Mutations in a minibinder against a Burkholderiaceae AMP-binding enzyme

Target sequence: PPPPPPLKKKLVDGAGEVVPVGEKGELCTKGYSVMLGYWDDEAKTAESVVDGWMRTGDLATFDADGYCNIVGRVKDMLIRGGENVYPREIEEFLFRHPKVQAVNVFGVPDPKYGEEVCAWIVLKPGQQATEEEIRAFCQGQIAHYKIPRYIRFVPEMPMTVTGKVQKFIMRERMIEELKLTVTATA

Starting binder sequence: STPDYLIAAKDYDGDLDLLFVWIGDKYIYVWIYNDGGFKFRRFPNGSDEFREFLRELRRQYKRVQIFRLR

This is the structural model for those sequences.
């Protein structure tokens, strides 16, 4: 099989300027510019590619050896009752629970708080847990507003054929299950 | 070597994934760049598996475009 194509990487701040080693930035990649080849109207769909650099939506750091470490998503933060909630922080904490195989944290709409914290959990094979057990694991260990209001145990996470977790689908399923009214533009 | 195709796939969160495709005699080779890294898939050429993969890709992503590179 062919080797993976070479991609150049850089990390940029909000102004598009390269950030120093060790600092967080948005990961951009460059290689096989999407503007090349024989195509027609498809060029307009590559709007997230500027001068051959693709913005990935990932936050990362470079270490001194040049390794890229993903540390979060640019748009992953949610706001609950005026408090910033960072799903990765909660995911990392919940992953420490001995029964947890996988966990994903995301926001769902809430009429009182704007958003509420939701966690979907895949348990290790043969394990059983309750929402109460998971919340008890959180009590006294993370701030109260970070403790997921809604916890669901699922056999697997919804994944794309590309191997990505689809938090959008999780959110849609929670909205339908809880009969939440989504306040949308227009 | 240069891929035969590049597929740009925009998810519902607005992020772009890149899929680099080589059409070989026996297999179709795909390197998928997302989540800061590469993932590899291989499909028998002439089977429905790659077509089904593309169908699911278009269903699961907000927008999918294919660019010919060779």

The target was an AMP-binding enzyme from Burkholderiaceae, possibly a single domain of it. The site ran from its proline-rich N-terminus (P1 to P5), past W39, K44 and M54, to D58 and R73. It also took in the loop from M159 to Q166 and the helix carrying K167, F168 and R171. The 70-residue binder faced this surface with a five-stranded sheet, its loops and a helix.

All structures and binding effects here came from computation, not from measurement. Each trial was made on the best design so far, called the parent, and compared with it.

Trial 1. D15→Q in strand 2 and R63→E in strand 5 together gave a better predicted binder. D15 had formed a salt bridge with target R73. Q15 instead hydrogen-bonded to both R73 and target D58, as an amide can by being both donor and acceptor. Binder D13 also gained a salt bridge with R73. R63 had had no stable partner, whereas E63 paired with target K44, though it lay near the like-charged target D40. Either mutation could have supplied the gain, and both were carried forward.

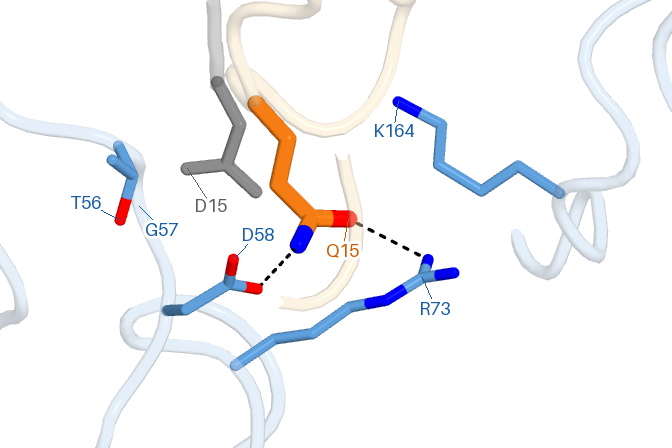
D15→Q with target T56, G57, D58, R73 and K164; in the close-ups the old side chain is gray, the new one orange and the target's residues blue. Dashes in these pictures mark polar contacts in a single prediction; some don't hold up in repeat predictions, and the text doesn't count them.

Trial 2. With Y12→Q in the loop after strand 1 and Q65→E in strand 5, the design ranked about the same. Q12 lay against target F168 as the tyrosine had, suggesting that this contact did not need an aromatic ring. Q65 had rested on target W39, while E65 found no lasting contact. The parent was retained.

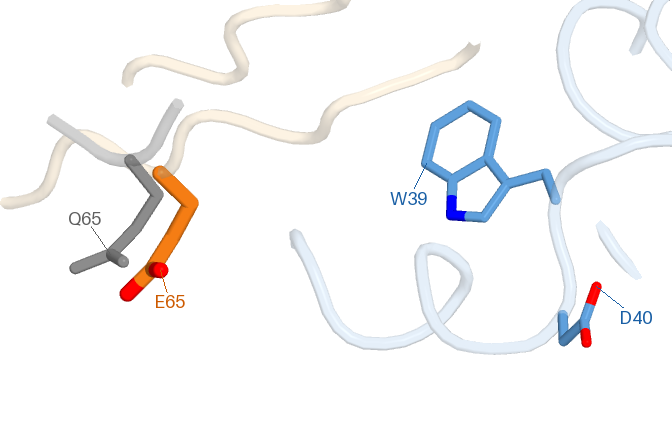
Q65→E with target W39 and D40.

Trial 3. The loop mutation D13→I was predicted to bind worse. D13 had formed salt bridges with target R73 and R171, and had both packed against target F168 and hydrogen-bonded to its backbone. Isoleucine only grazed target K75. A hydrocarbon side chain offers neither charge nor hydrogen bonds to this basic patch, which probably explained the loss. The mutation was dropped.

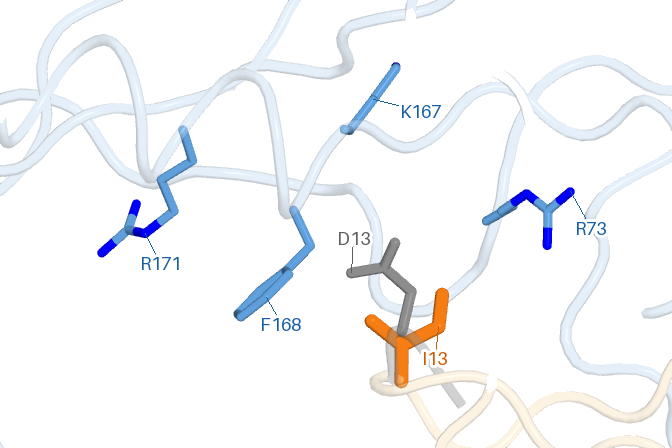
D13→I with target R73, K167, F168 and R171.

Trial 4. Y12→E, combined with F38→R in strand 4, ranked far worse. E12 still touched target F168. F38 had covered target P4, P5 and L7, a nonpolar patch well suited to a flat ring, but the charged, flexible arginine reached only P4. Binder D17 also lost its hydrogen bond to target T162. The contacts pointed to position 38, although a cost from the new charge at 12 could not be excluded. Neither mutation was kept.

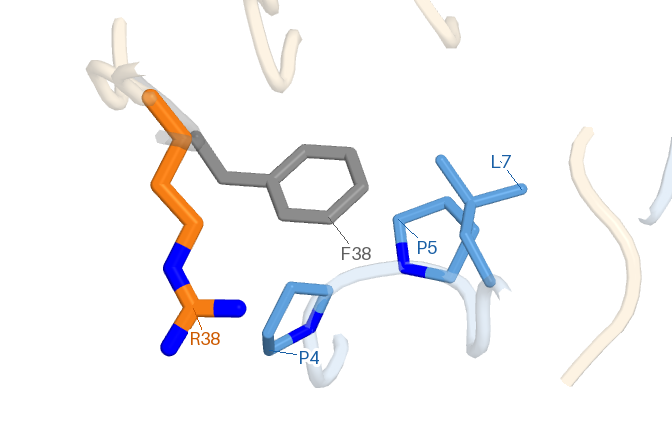
F38→R with target P4, P5 and L7.

Trial 5. D17→N, in strand 2, made a poorer predicted binder. D17 had hydrogen-bonded to target T162 and formed a salt bridge with target K164. Asparagine, similar in shape but neutral, kept only the hydrogen bond. Binder D11 lost its own salt bridge with K164, and the one gained by binder D35 apparently did not compensate. The charge at 17 therefore seemed to matter, and the aspartate stayed.

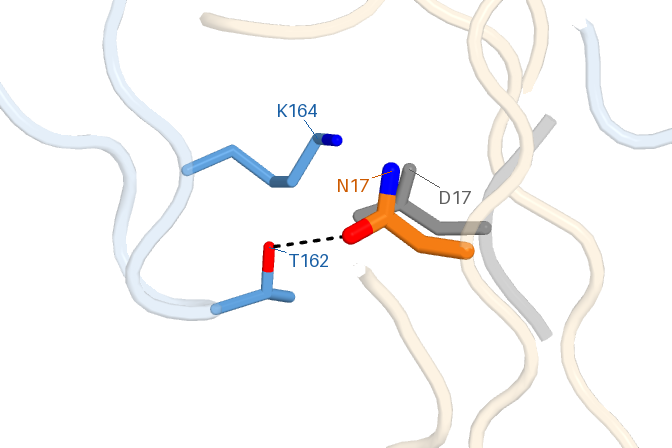
D17→N with target T162 and K164.

Trial 6. The pairing of D17→K with E56→Q in the helix was predicted to bind far worse. The complex could not be modelled with confidence, so there were no new contacts to read. In the parent, D17 had engaged target T162 and K164, and E56 had lain against target V161. A lysine facing K164 would turn attraction into repulsion, a plausible cause given trial 5, but E56→Q was not tested alone. Both were discarded.

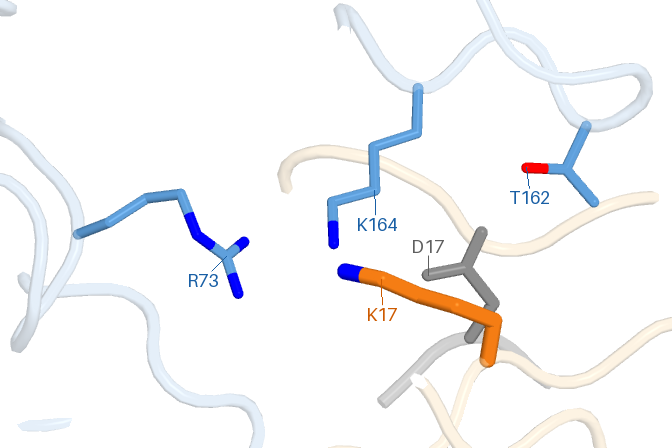
D17→K with target R73, T162 and K164.

Trial 7. Y29→F in strand 3 and E63→K left the ranking essentially unchanged. F29 stacked on target P1 and P2 as tyrosine had, so the hydroxyl looked dispensable. K63 gave up the salt bridge to target K44, formed one with target D40 and leaned on target W39. With both charges nearby on the target, position 63 could apparently find a partner with either sign. The parent remained in place.

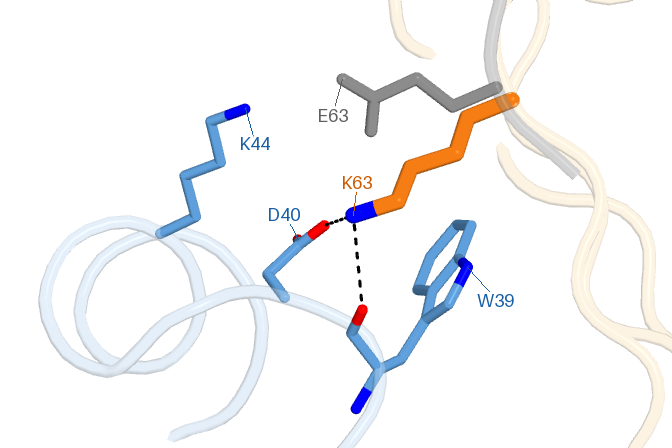
E63→K with target W39, D40 and K44.

Trial 8. After G36→V, in the loop between strands 3 and 4, the design ranked far worse. The glycine had only brushed target K9, L27, D58 and I70, while valine lay against target K164 instead. Binder Y33 moved from target T29 to P5, and binder D17 lost its bond to target T162. This rearrangement suggested that the loop needed glycine's small size or backbone freedom, despite how little the residue touched. Glycine was retained.

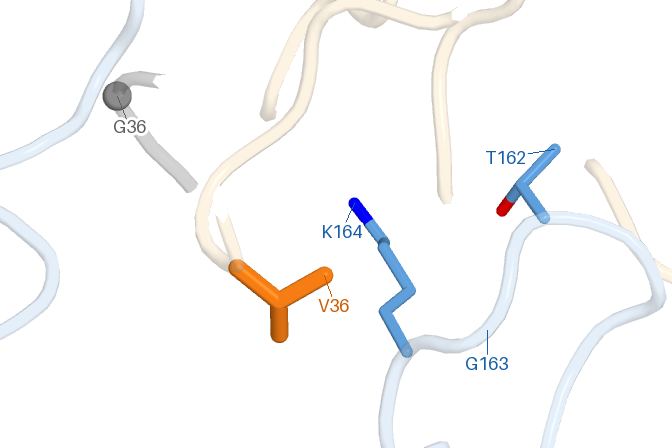
G36→V with target T162, G163 and K164, the old binder laid onto the new pose.

Trial 9. A8→L, in strand 1, was predicted to bind better. Alanine had touched target W39, whereas the longer leucine reached target M54, which binder L16 and L18 had contacted in the starting design. Burying more nonpolar surface against the methionine was the likely benefit. Binder D13 also gained contact with target K167, while binder K10 lost a hydrogen bond to target S48. This design became the parent.

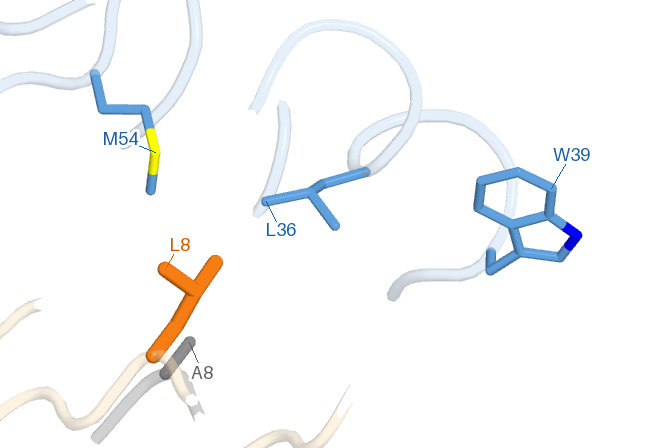
A8→L with target L36, W39 and M54.

Trial 10. F38→L yielded a poorer predicted binder. Like the arginine in trial 4, leucine touched target P4 but lost P5 and L7. Binder W31 and D17 also lost hydrogen bonds, to the target's P3 backbone and to T162 respectively. Being hydrophobic was apparently not enough here, and the breadth of the ring seemed necessary to span the patch. F38 stayed.

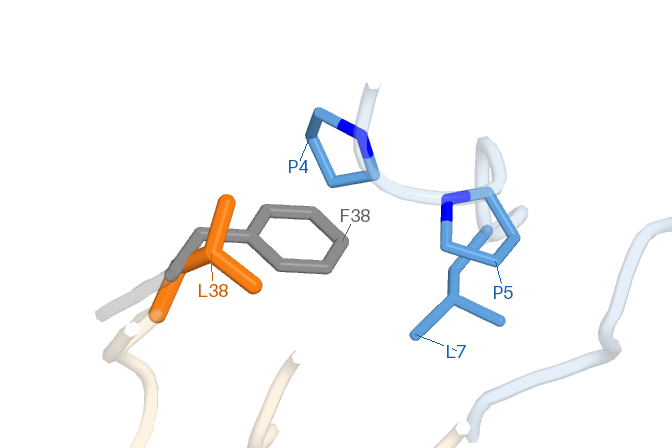
F38→L with target P4, P5 and L7.

Trial 11. The design carrying the loop mutation D35→E along with Q65→E ranked better. D35 had lain against target K164, close to the like-charged target D58. E35, one carbon longer, kept both neighbours but added a salt bridge with target R73 and a hydrogen bond from its backbone to D58. Q65 had by now been making only slight contact with target D40, whereas E65 formed a salt bridge with target K44. Q65→E had brought no gain in trial 2, but its companion and parent differed and that bridge was absent, so the credit could not be assigned. Both mutations were carried forward.

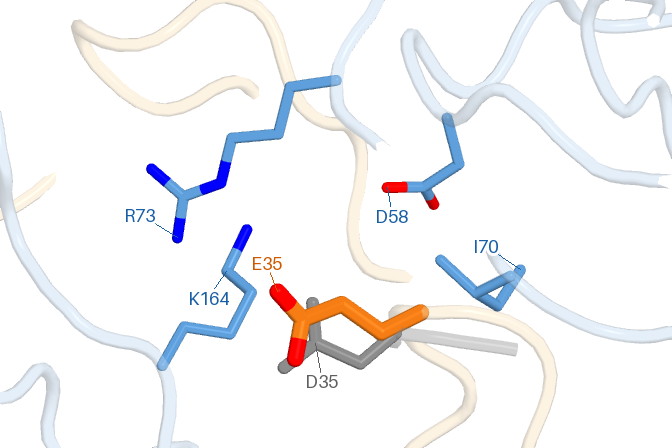
D35→E with target D58, I70, R73 and K164.

Trial 12. N34→R in strand 3, together with E63→N, was predicted to bind about as well as the parent. N34 had hydrogen-bonded to both the backbone and side chain of target T162. R34 kept the backbone bond and the packing on target K164, but lost the side-chain bond. Position 63 exchanged contact with target K44 for a hydrogen bond to target T45. Losses and gains may have cancelled, and neither mutation was adopted.

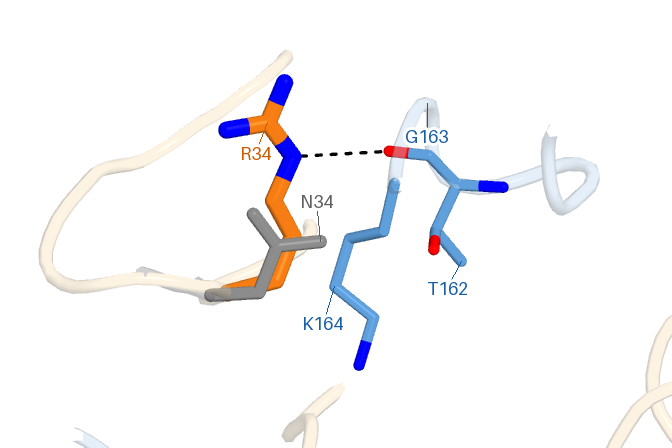
N34→R with target T162, G163 and K164.

Trial 13. Q15→N ranked worse. Glutamine had hydrogen-bonded to both target D58 and R73. The shorter asparagine kept D58 and bonded to the backbone of target G57, but only packed against R73. Nearby, binder D13 lost its hydrogen bonds to the backbone of target K167 and F168. Glutamine's extra length seemed to link D58 and R73 while leaving that loop well seated, and it was kept.

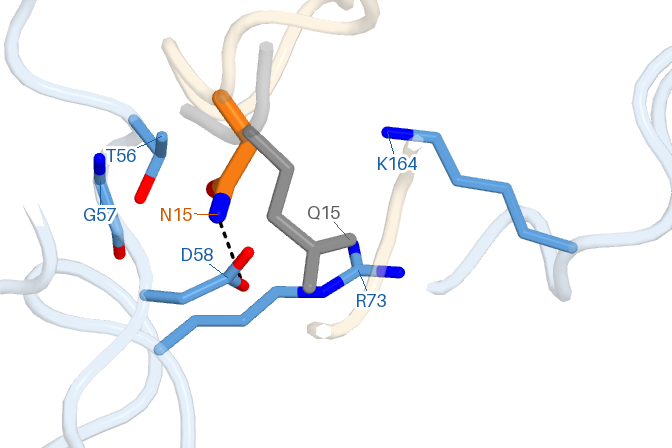
Q15→N with target T56, G57, D58, R73 and K164.

Trial 14. Y29→L, with F67→R in strand 5, made no real difference to the ranking. Leucine held target P2 but lost P1. F67 had had no persistent contact in the parent, while R67 lay against target W39 and E42 and hydrogen-bonded to the E42 backbone. These new contacts may have offset the smaller side chain at 29, or neither position may have mattered much. The parent was unchanged.

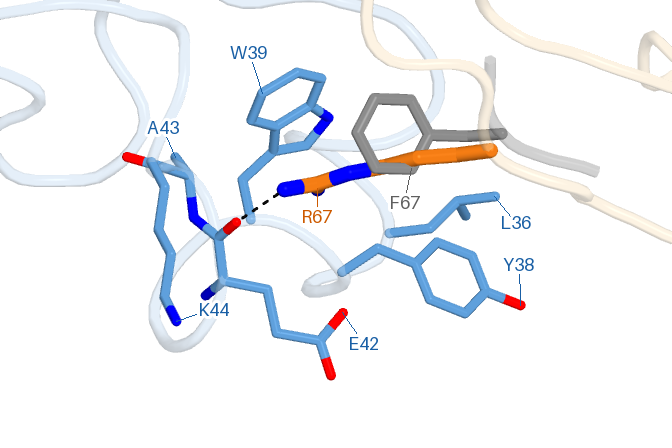
F67→R with target L36, Y38, W39, E42, A43 and K44.

Trial 15. Q15→D and W22→H, both in strand 2, produced a far poorer predicted binder. The restored aspartate formed a salt bridge with target R73 but lost the hydrogen bond to target D58. Binder D13 lost its own bridge to R73 and its hold on target K167, as though the two aspartates competed for one arginine. W22 had covered target P2 and P5, while the smaller, more polar histidine touched only P2. Both mutations could have contributed, and neither was kept.

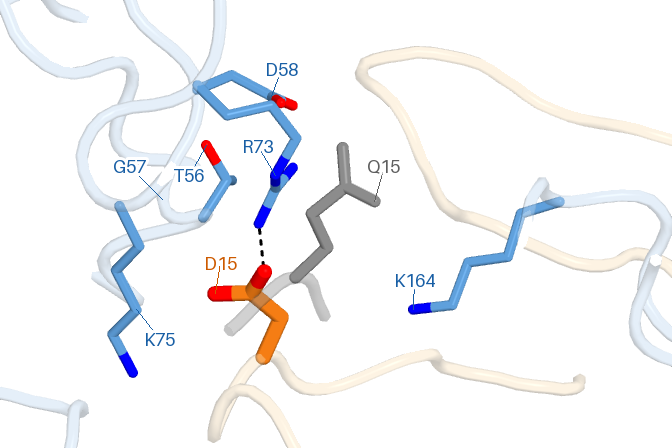
Q15→D with target T56, G57, D58, R73, K75 and K164.

The best design was that of trial 11, carrying A8→L, D15→Q, D35→E, R63→E and Q65→E. It ranked far better than the start, and its interface was predicted with confidence.

Final binder sequence: STPDYLILAKDYDGQLDLLFVWIGDKYIYVWIYNEGGFKFRRFPNGSDEFREFLRELRRQYKEVEIFRLR

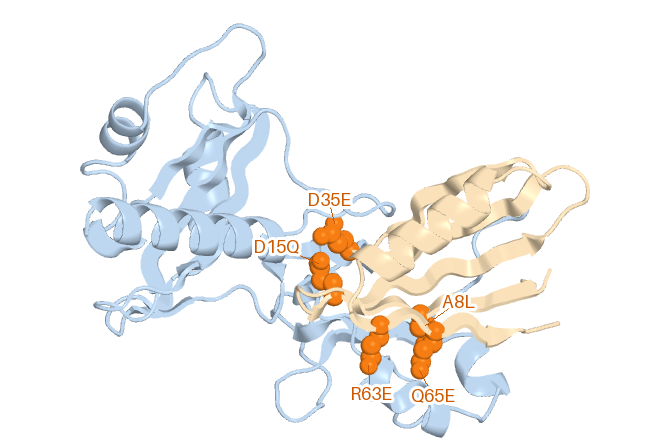
The whole final complex, with the target pale blue, the binder pale orange and the side chains that differ from the start as orange spheres.

Against this target, the predictions favored broad aromatic side chains over the N-terminal prolines, most clearly binder F38, with W22 and W31 alongside. They favored leucine at binder position 8, next to target M54. At the polar centre, they favored binder D13 by target R73 and the K167–F168 backbone, D17 by target T162 and K164, and Q15 linking target D58 and R73. Binder E35 and E65, facing target R73 and K44, helped as a pair. Binder F53 and L57 covered target V161 but were never varied.

Binder positions 29 and 63 looked tolerant, and position 12 accepted glutamine, though all were tested only in pairs. The predictions argued against removing the negative charge at 13 or 17, shortening the side chain at 15, replacing the ring at 38, or putting a bulky residue such as valine in place of G36.